The surface our binder covers is a stretch of beta strands and the loops beside them, with aromatic side chains lying among charged and polar ones. It belongs to a ketosteroid isomerase homolog from Bacteroidota, and the binder is a helical miniprotein of 92 residues. Every structure here, and every verdict on whether binding rises, falls or holds, comes from computation rather than measurement.

Here is the target: MKTKLLTLLTFFSLLSITLTHAQESTLEKDVRELLDQYGSAVGSKSFSKMADCFHDDAMILPEGKPIVKGREEIIESFKWFESLDFAEQFIIEEVITAGEYSIARTRNIGSWKDPKTAESGNFEVKGLLILKPDQNGDLKIYRYMFNNNGK

And here is the starting design: DDDDDDDDDDDRRRRRREMRRMKREIEEAIEAAAEKGADPEALAEARAYFDRVFSDEYFDNFASRFGVPEAMHLMRRIKERLIEVLREMAAS

Here is the predicted structure of the unmutated complex.
């Protein structure tokens, strides 16, 4: 008799925990969708769509080069690879939230090919991104730093 | 004590010397193909490609994203391919 009533209370506690974990997964899903949109734009060489993934005052912090500031400079900074076939996938290793900001640590994997020479290679870099909603509530890249693994 | 500089500085100097040698070899191959009457339009295309991919800007961007060893490997392969094509132009 007593066991069935007490078991019901335990069930509701488990349900509450499950709902909390689903909310955290939803936040990670939003980050993944943005980074997948960016990677798709890279693969299609859609430089305007690449730039649309960034805030107006976003910054890219590339390894061994000066910081790229603002959407206009970011668009220009993409044009160097126009002659390459370039593919990049963001694997999200960690997402941390702090207020309106999401911080993603990523492993970026991909490939490049120079069609003129048929030369190609694979790459893997570490990525650290700060993300936040824009004025329309759409999640955007605010800061993006990457560095290669030294090989 | 220039020889006792940081290892990174030594590697950078070696890369610069290698890049200069590669550029010189390609320039000489372009000149030789022109002297042998290669098609001027094909030479202009080879020159434009060479000027773009051997620029400091292209190398720095490639190395920033893919790493310096991969960039140097690509430059060496491009040099070999360009010289091969230029010599074939000259033989036609």
């Amino acid at each position: 008799m007593k066991t069935k009533l007490l078991t019901l209370l335990t069930f509701f506690s488990l349900l509450s925990i499950t709902l909390t974990h689903a909310q955290e997964s939803t936040l990670e899903k939003d980050v993944r969708e943005l980074l997948d949109q960016y990677g798709s734009a890279v693969g299609s060489k859609s430089f305007s769509k690449m730039a649309d993934c960034f805030h107006d005052d976003a910054m890219i912090l590339p390894e061994g080069k000066p910081i790229v500031k603002g959407r206009e400079e970011i668009i220009e900074s993409f044009k160097w690879f126009e002659s390459l076939d370039f593919a990049e996938q963001f694997i999200i290793e960690e997402v941390i939230t702090a207020g309106e900001y999401s911080i993603a640590r990523t492993r970026n994997i991909g490939s490049w090919k120079d069609p003129k020479t048929a030369e190609s290679g694979n790459f893997e870099v570490k990525g650290l991104l700060i993300l936040k909603p824009d004025q329309n509530g759409d999640l955007k890249i605010y800061r993006y730093m990457f560095n290669n693994n030294g090989k | 004590d220039d020889d006792d500089d940081d290892d990174d500085d030594d590697d950078r100097r070696r890369r610069r010397r290698e890049m200069r040698r590669m550029k010189r070899e390609i320039e000489e191959a372009i000149e030789a193909a022109a002297e042998k009457g290669a098609d001027p339009e094909a030479l202009a295309e080879a020159r434009a490609y060479f000027d773009r991919v051997f620029s400091d800007e292209y190398f720095d961007n490639f190395a920033s994203r893919f790493g310096v060893p991969e960039a140097m490997h690509l430059m060496r392969r491009i040099k070999e391919r360009l010289i091969e094509v230029l010599r074939e132009m000259a033989a036609s």

At the outset, the binder's third helix sets F62, R65 and F66 against a patch that includes the target's W80, F86 and W112. Its second and fourth helices reach the target's D114, K116, T117 and E119. Each candidate is built on the best design so far and compared with it.

Bearing Y49->H, the binder is predicted to hold the target less strongly. This helix 2 tyrosine hydrogen-bonds to the target's D114 and rests against its K116. Histidine is shorter and may not manage both jobs, though the variant's placement is too uncertain to tell.

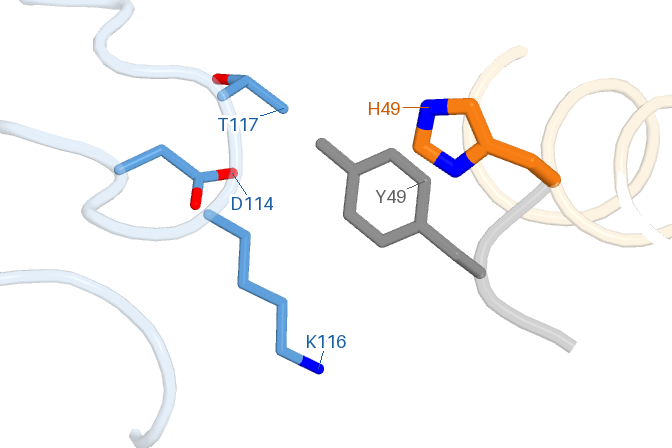
Y49->H beside the target's D114, K116 and T117, with the old side chain in gray, the new one in orange and target residues in blue. Only one of the repeated predictions is pictured each time, with dashes for its possible hydrogen bonds; the text follows the consensus of the predictions, so the two can differ.

The R81->F variant is predicted to show stronger binding than the best design so far. In helix 4, arginine lies against the target's T117, while phenylalanine also reaches K116. A neutral ring plausibly suits that lysine's hydrocarbon stem better than another positive charge does. Although the binder's R52 loses its hydrogen bond to the target's S83, we keep F81.

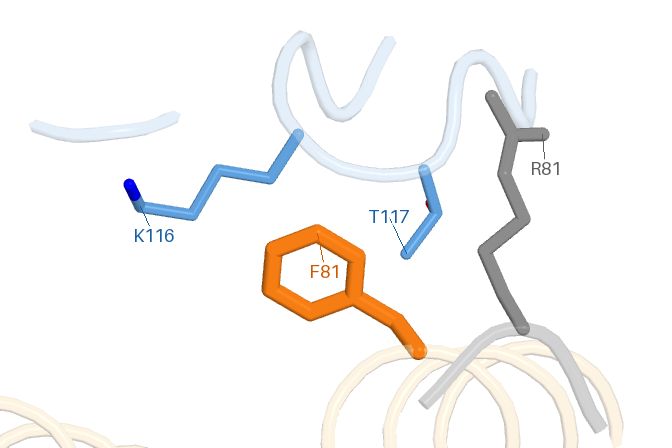
R81->F with the target's K116 and T117.

We evaluate Y49->H on this new background, and the computed call is strongly unfavorable. Here the tyrosine leans on the target's K116 without the D114 hydrogen bond, so the ring itself may matter. Again, the histidine variant cannot be placed reliably.

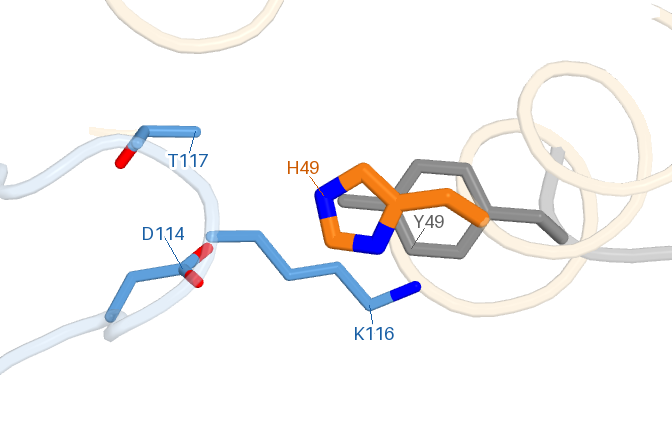
Y49->H near the target's D114, K116 and T117.

In simulations of the complex, Y49->H with R65->M is predicted to bind far less favorably. The binder's R65, in helix 3, lies against the target's F86, F123 and F146, forms a salt bridge with E88 and hydrogen-bonds to Y144. Methionine cannot make that salt bridge, but the new arrangement is uncertain, and Y49->H is costly enough alone that we learn little about methionine.

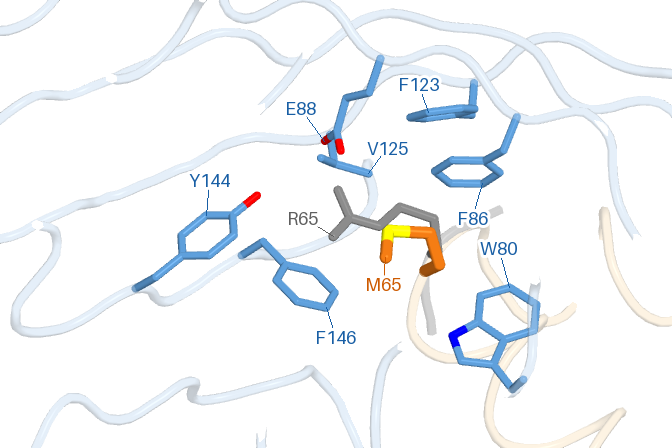
R65->M among the target's W80, F86, E88, F123, V125, Y144 and F146.

If R52->K is applied, binding is expected to go down. This helix 2 arginine currently has no stable contact with the target, and lysine only grazes the target's W80 and S83. The charge is preserved, and the contacts leave the loss unexplained.

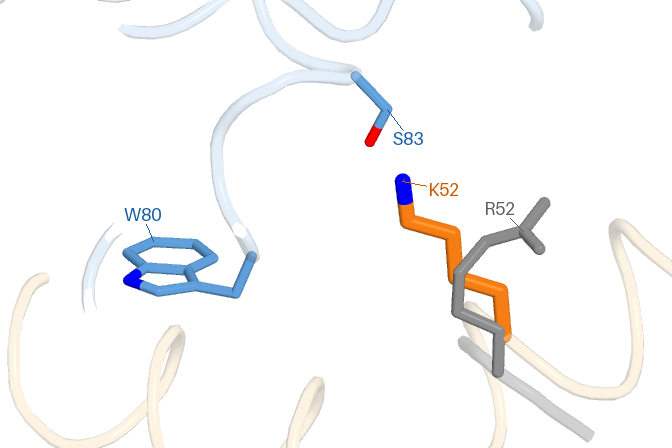
R52->K with the target's W80 and S83.

Bearing Y49->H and I78->S, the binder is predicted to bind less strongly. The tyrosine that rests on the target's K116 is gone, as is a helix 4 isoleucine that just brushes its T117. No dependable model of the complex emerges, and the histidine could account for the decline without help from the serine.

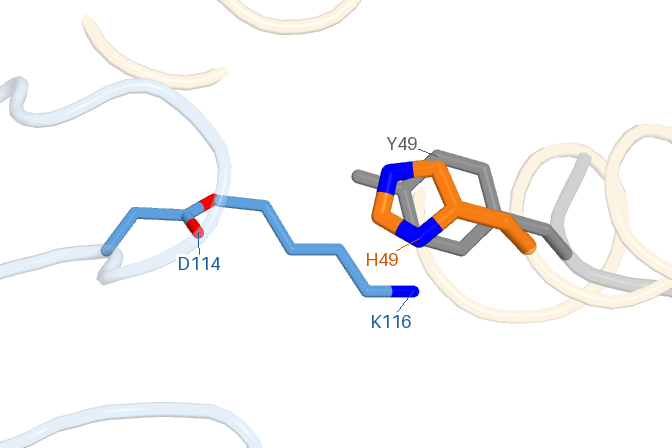
Y49->H beside the target's D114 and K116.

The E45->D variant is expected to show weaker binding. Neither side chain at this helix 2 position keeps in touch with the target, so the interface offers no explanation. Aspartate is generally a poorer helix former than glutamate, which may be the cost.

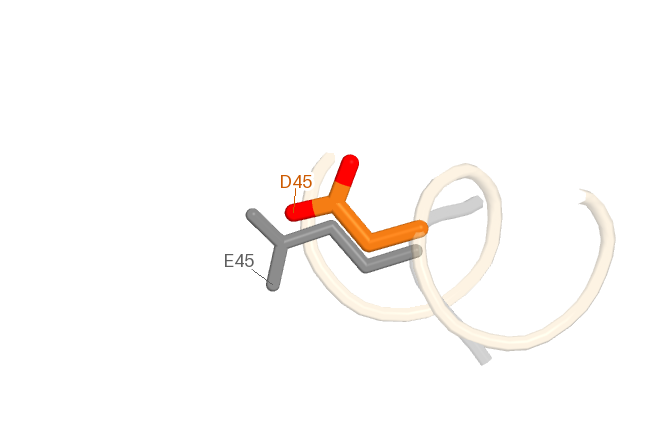
E45->D on the binder, with no target residue close enough to draw.

For R65->M together with I78->S, the computed call is favorable. Methionine gives up the links to the target's E88 and Y144 but stays against its F86 and F146, where a flexible, nonpolar chain plausibly fits well. The serine only skims the target's D114 and T117. Elsewhere, the binder's Y49 gains contact with the target's D114 and its R52 regains S83, while its L74 slips away from the target's D114 and E119. We cannot credit either mutation alone, and both are carried forward.

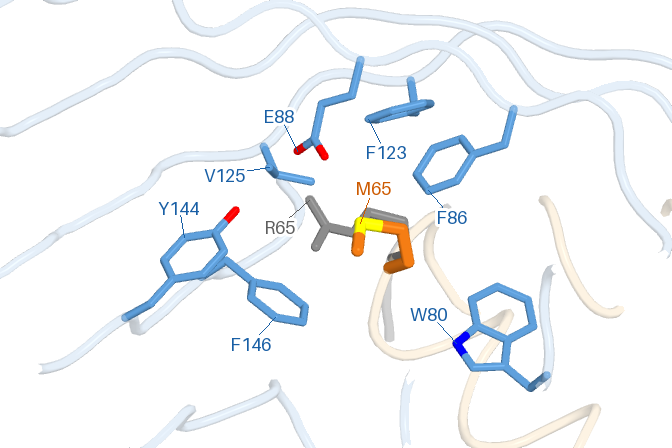
R65->M with the target's W80, F86, E88, F123, V125, Y144 and F146.

In simulations, the F62->Y variant is predicted to bind far less favorably than the best design so far. This helix 3 phenylalanine nestles among the target's W80, L84 and W112. Tyrosine adds only a hydroxyl, yet the binder's position becomes doubtful, perhaps because this greasy niche has neither room nor a partner for it.

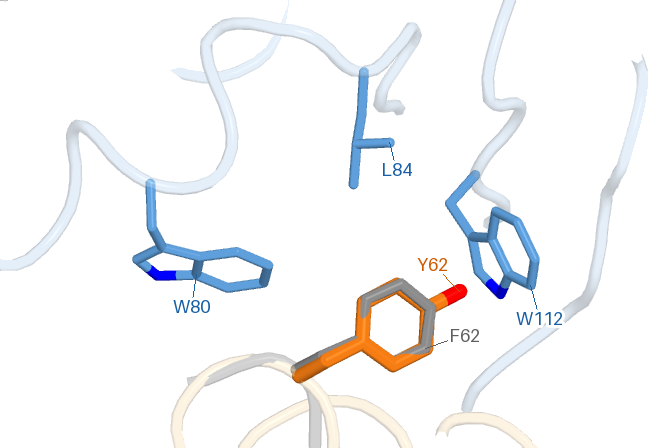
F62->Y among the target's W80, L84 and W112.

If we apply H73->Q, predicted binding drops sharply. The helix 4 histidine hydrogen-bonds to the target's E119, whereas glutamine merely lies against it. The binder's L74 gains contact with the target's D114, but its Y49 loses contact there, its R52 sits less closely on the target's S83, and its E70 loses a hydrogen bond to the target's W112. The histidine may help seat the wider interface.

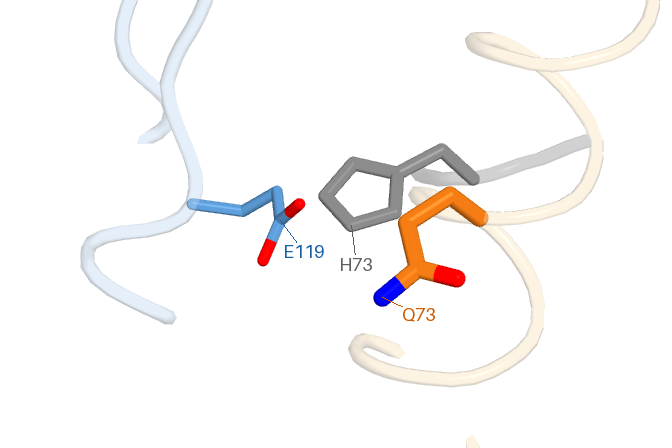
H73->Q beside the target's E119.

With S64->A, the binder is modelled as binding less strongly. Alanine at this helix 3 position preserves the contact with the target's K65 and a backbone hydrogen bond to its N148. What disappears is the serine's hydrogen bond to the backbone of the target's E63, so that small hydroxyl seems to earn its place.

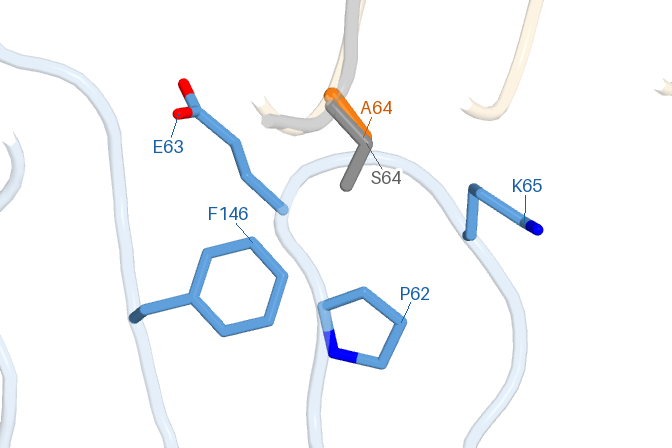
S64->A with the target's P62, E63, K65 and F146.

The variant combining F62->W and M65->E is expected to show much weaker binding. Tryptophan may crowd the niche formed by the target's W80, L84 and W112, while glutamate replaces methionine's contact with the target's F86 and F146 by a negative charge near its E88. Either could hurt, and the model is too uncertain to separate them.

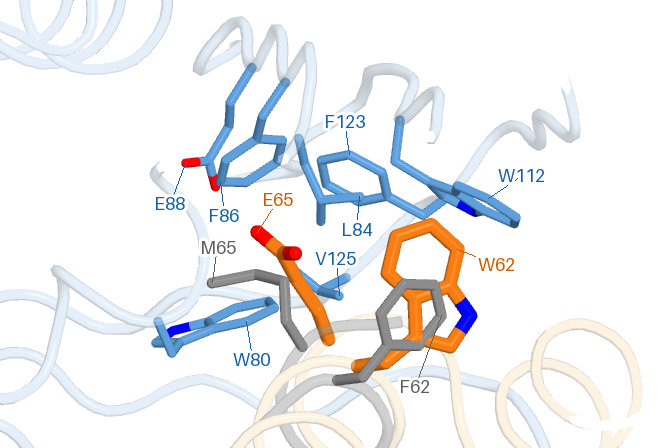
M65->E and F62->W laid onto the earlier design's pose, with the target's W80, L84, F86, E88, W112, F123 and V125.

We evaluate R52->D with F62->K, and the prediction is strongly unfavorable. The arginine, now hydrogen-bonded to the target's S83, becomes short and acidic, and a charge replaces the ring between the target's W80, L84 and W112. Burying lysine is probably expensive, but without a trustworthy placement or single mutations we cannot apportion blame.

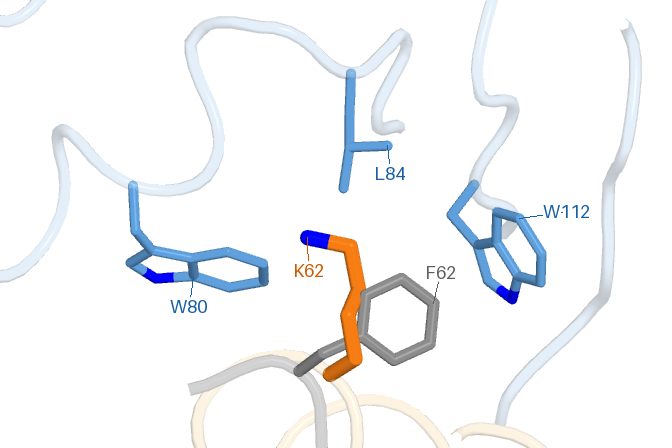
F62->K laid onto the earlier design's pose, with the target's W80, L84 and W112.

In simulations, F62->M with G67->A is predicted to bind far less favorably. Methionine stays nonpolar but lacks a flat ring to offer the target's W80 and W112. The glycine, in a binder loop, hardly reaches the target's N148, though it may permit a turn that alanine resists. Both ideas are tentative, since the variant finds no clear seat.

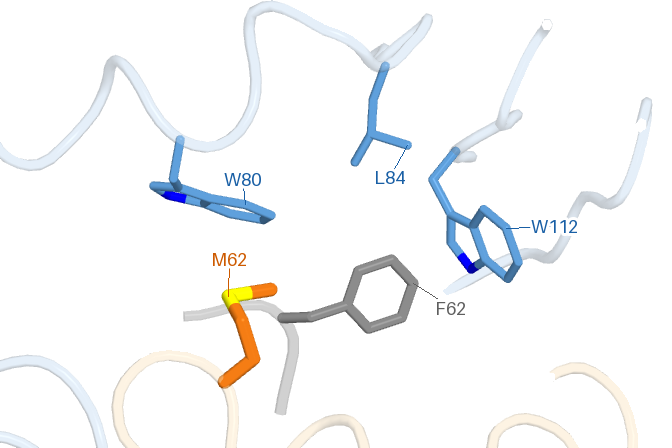
F62->M laid onto the earlier design's pose, with the target's W80, L84 and W112.

If Y58->H and P69->Y are applied, binding is expected to fall steeply. The helix 3 tyrosine lies against the target's W80, and the proline in helix 4 just brushes its K151. Less aromatic cover or an altered helix start could be responsible, but the resulting complex is too ill-defined to say.

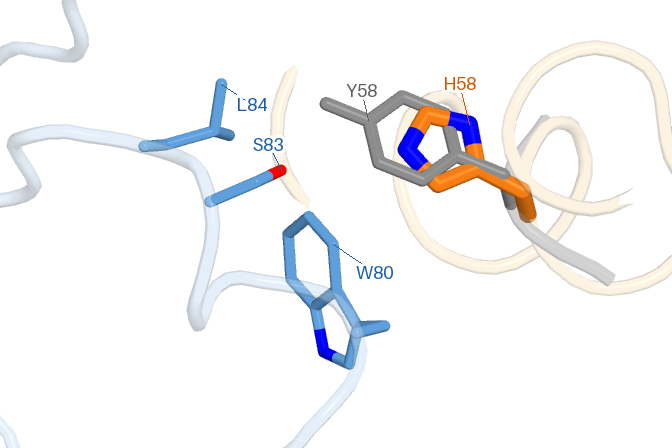
Y58->H near the target's W80, S83 and L84.

Bearing Y49->H and F81->K, the binder is predicted to bind far less strongly. Tyrosine hydrogen-bonds to the target's D114 and presses against both it and K116, whereas histidine only glances off these and T117. Lysine keeps none of phenylalanine's hold on the target's K116 and T117, and the binder's E70 loses contact with the target's W112. Together, the mutations appear to loosen the grip on this edge.

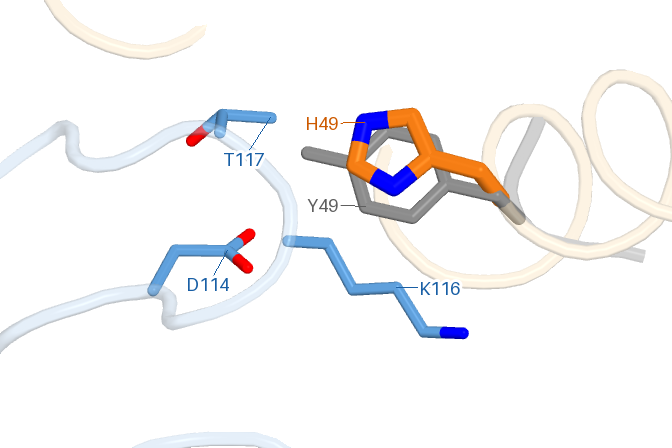
Y49->H with the target's D114, K116 and T117.

The L74->Y variant is predicted to show stronger binding than the best design so far. Leucine in helix 4 touches the target's W112. Tyrosine retains that contact, extends to the target's D114 and hydrogen-bonds to it. A ring tipped with a hydroxyl seems well matched to a tryptophan beside an aspartate, and we keep it.

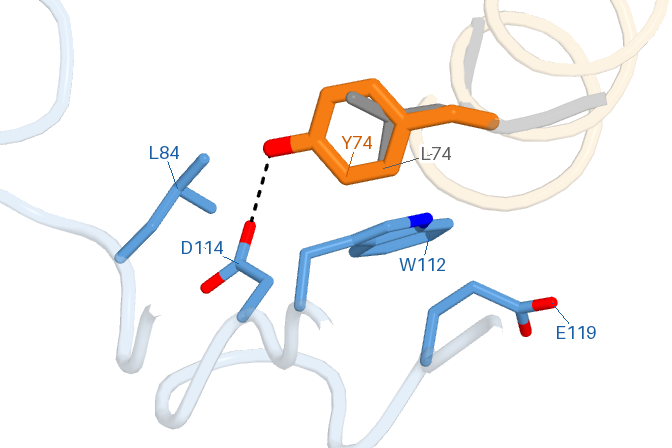
L74->Y with the target's L84, W112, D114 and E119.

That gives us the best design overall, carrying R65->M, L74->Y, I78->S and R81->F. It is predicted to bind far better than the starting design, with a confidently modelled interface.

Its sequence is: DDDDDDDDDDDRRRRRREMRRMKREIEEAIEAAAEKGADPEALAEARAYFDRVFSDEYFDNFASMFGVPEAMHYMRRSKEFLIEVLREMAAS

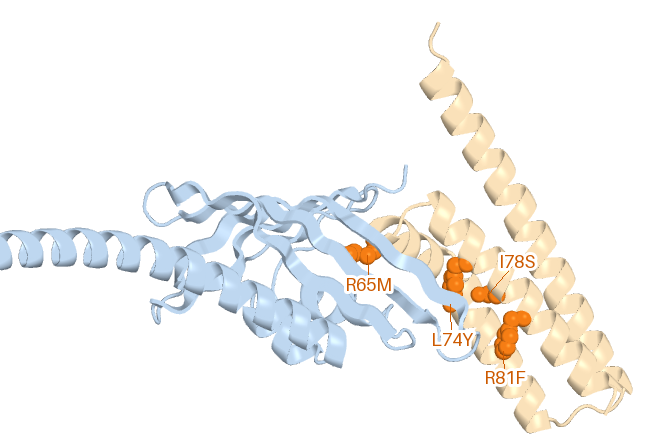
The final complex, with the target in pale blue, the binder in pale orange and the side chains that differ from the start as orange spheres.

So what does this target want? At the center, the predictions favor nonpolar cover for its W80, L84, F86, W112, F123, V125 and F146. The binder supplies that through Y58, F62, M65 and F66, although methionine improved the prediction only in company with S78, and F66 was never varied. Position 62 appears to need phenylalanine: tyrosine fares badly alone, as do tryptophan, lysine and methionine alongside other mutations.

Around the target's D114, K116 and T117, the predictions favor large rings, with binder tyrosines at 49 and 74 offering hydroxyls to the aspartate and phenylalanine at 81 lying along the loop. They also favor keeping the binder's S64 for the target's E63 backbone, H73 for its E119 and R52 near its S83. They argue against histidine at binder position 49 and, more tentatively, against charge at 62 or 81 and an acid at 65. And they counsel care with conservative swaps, since even E45->D, with no steady target contact, lowers predicted binding.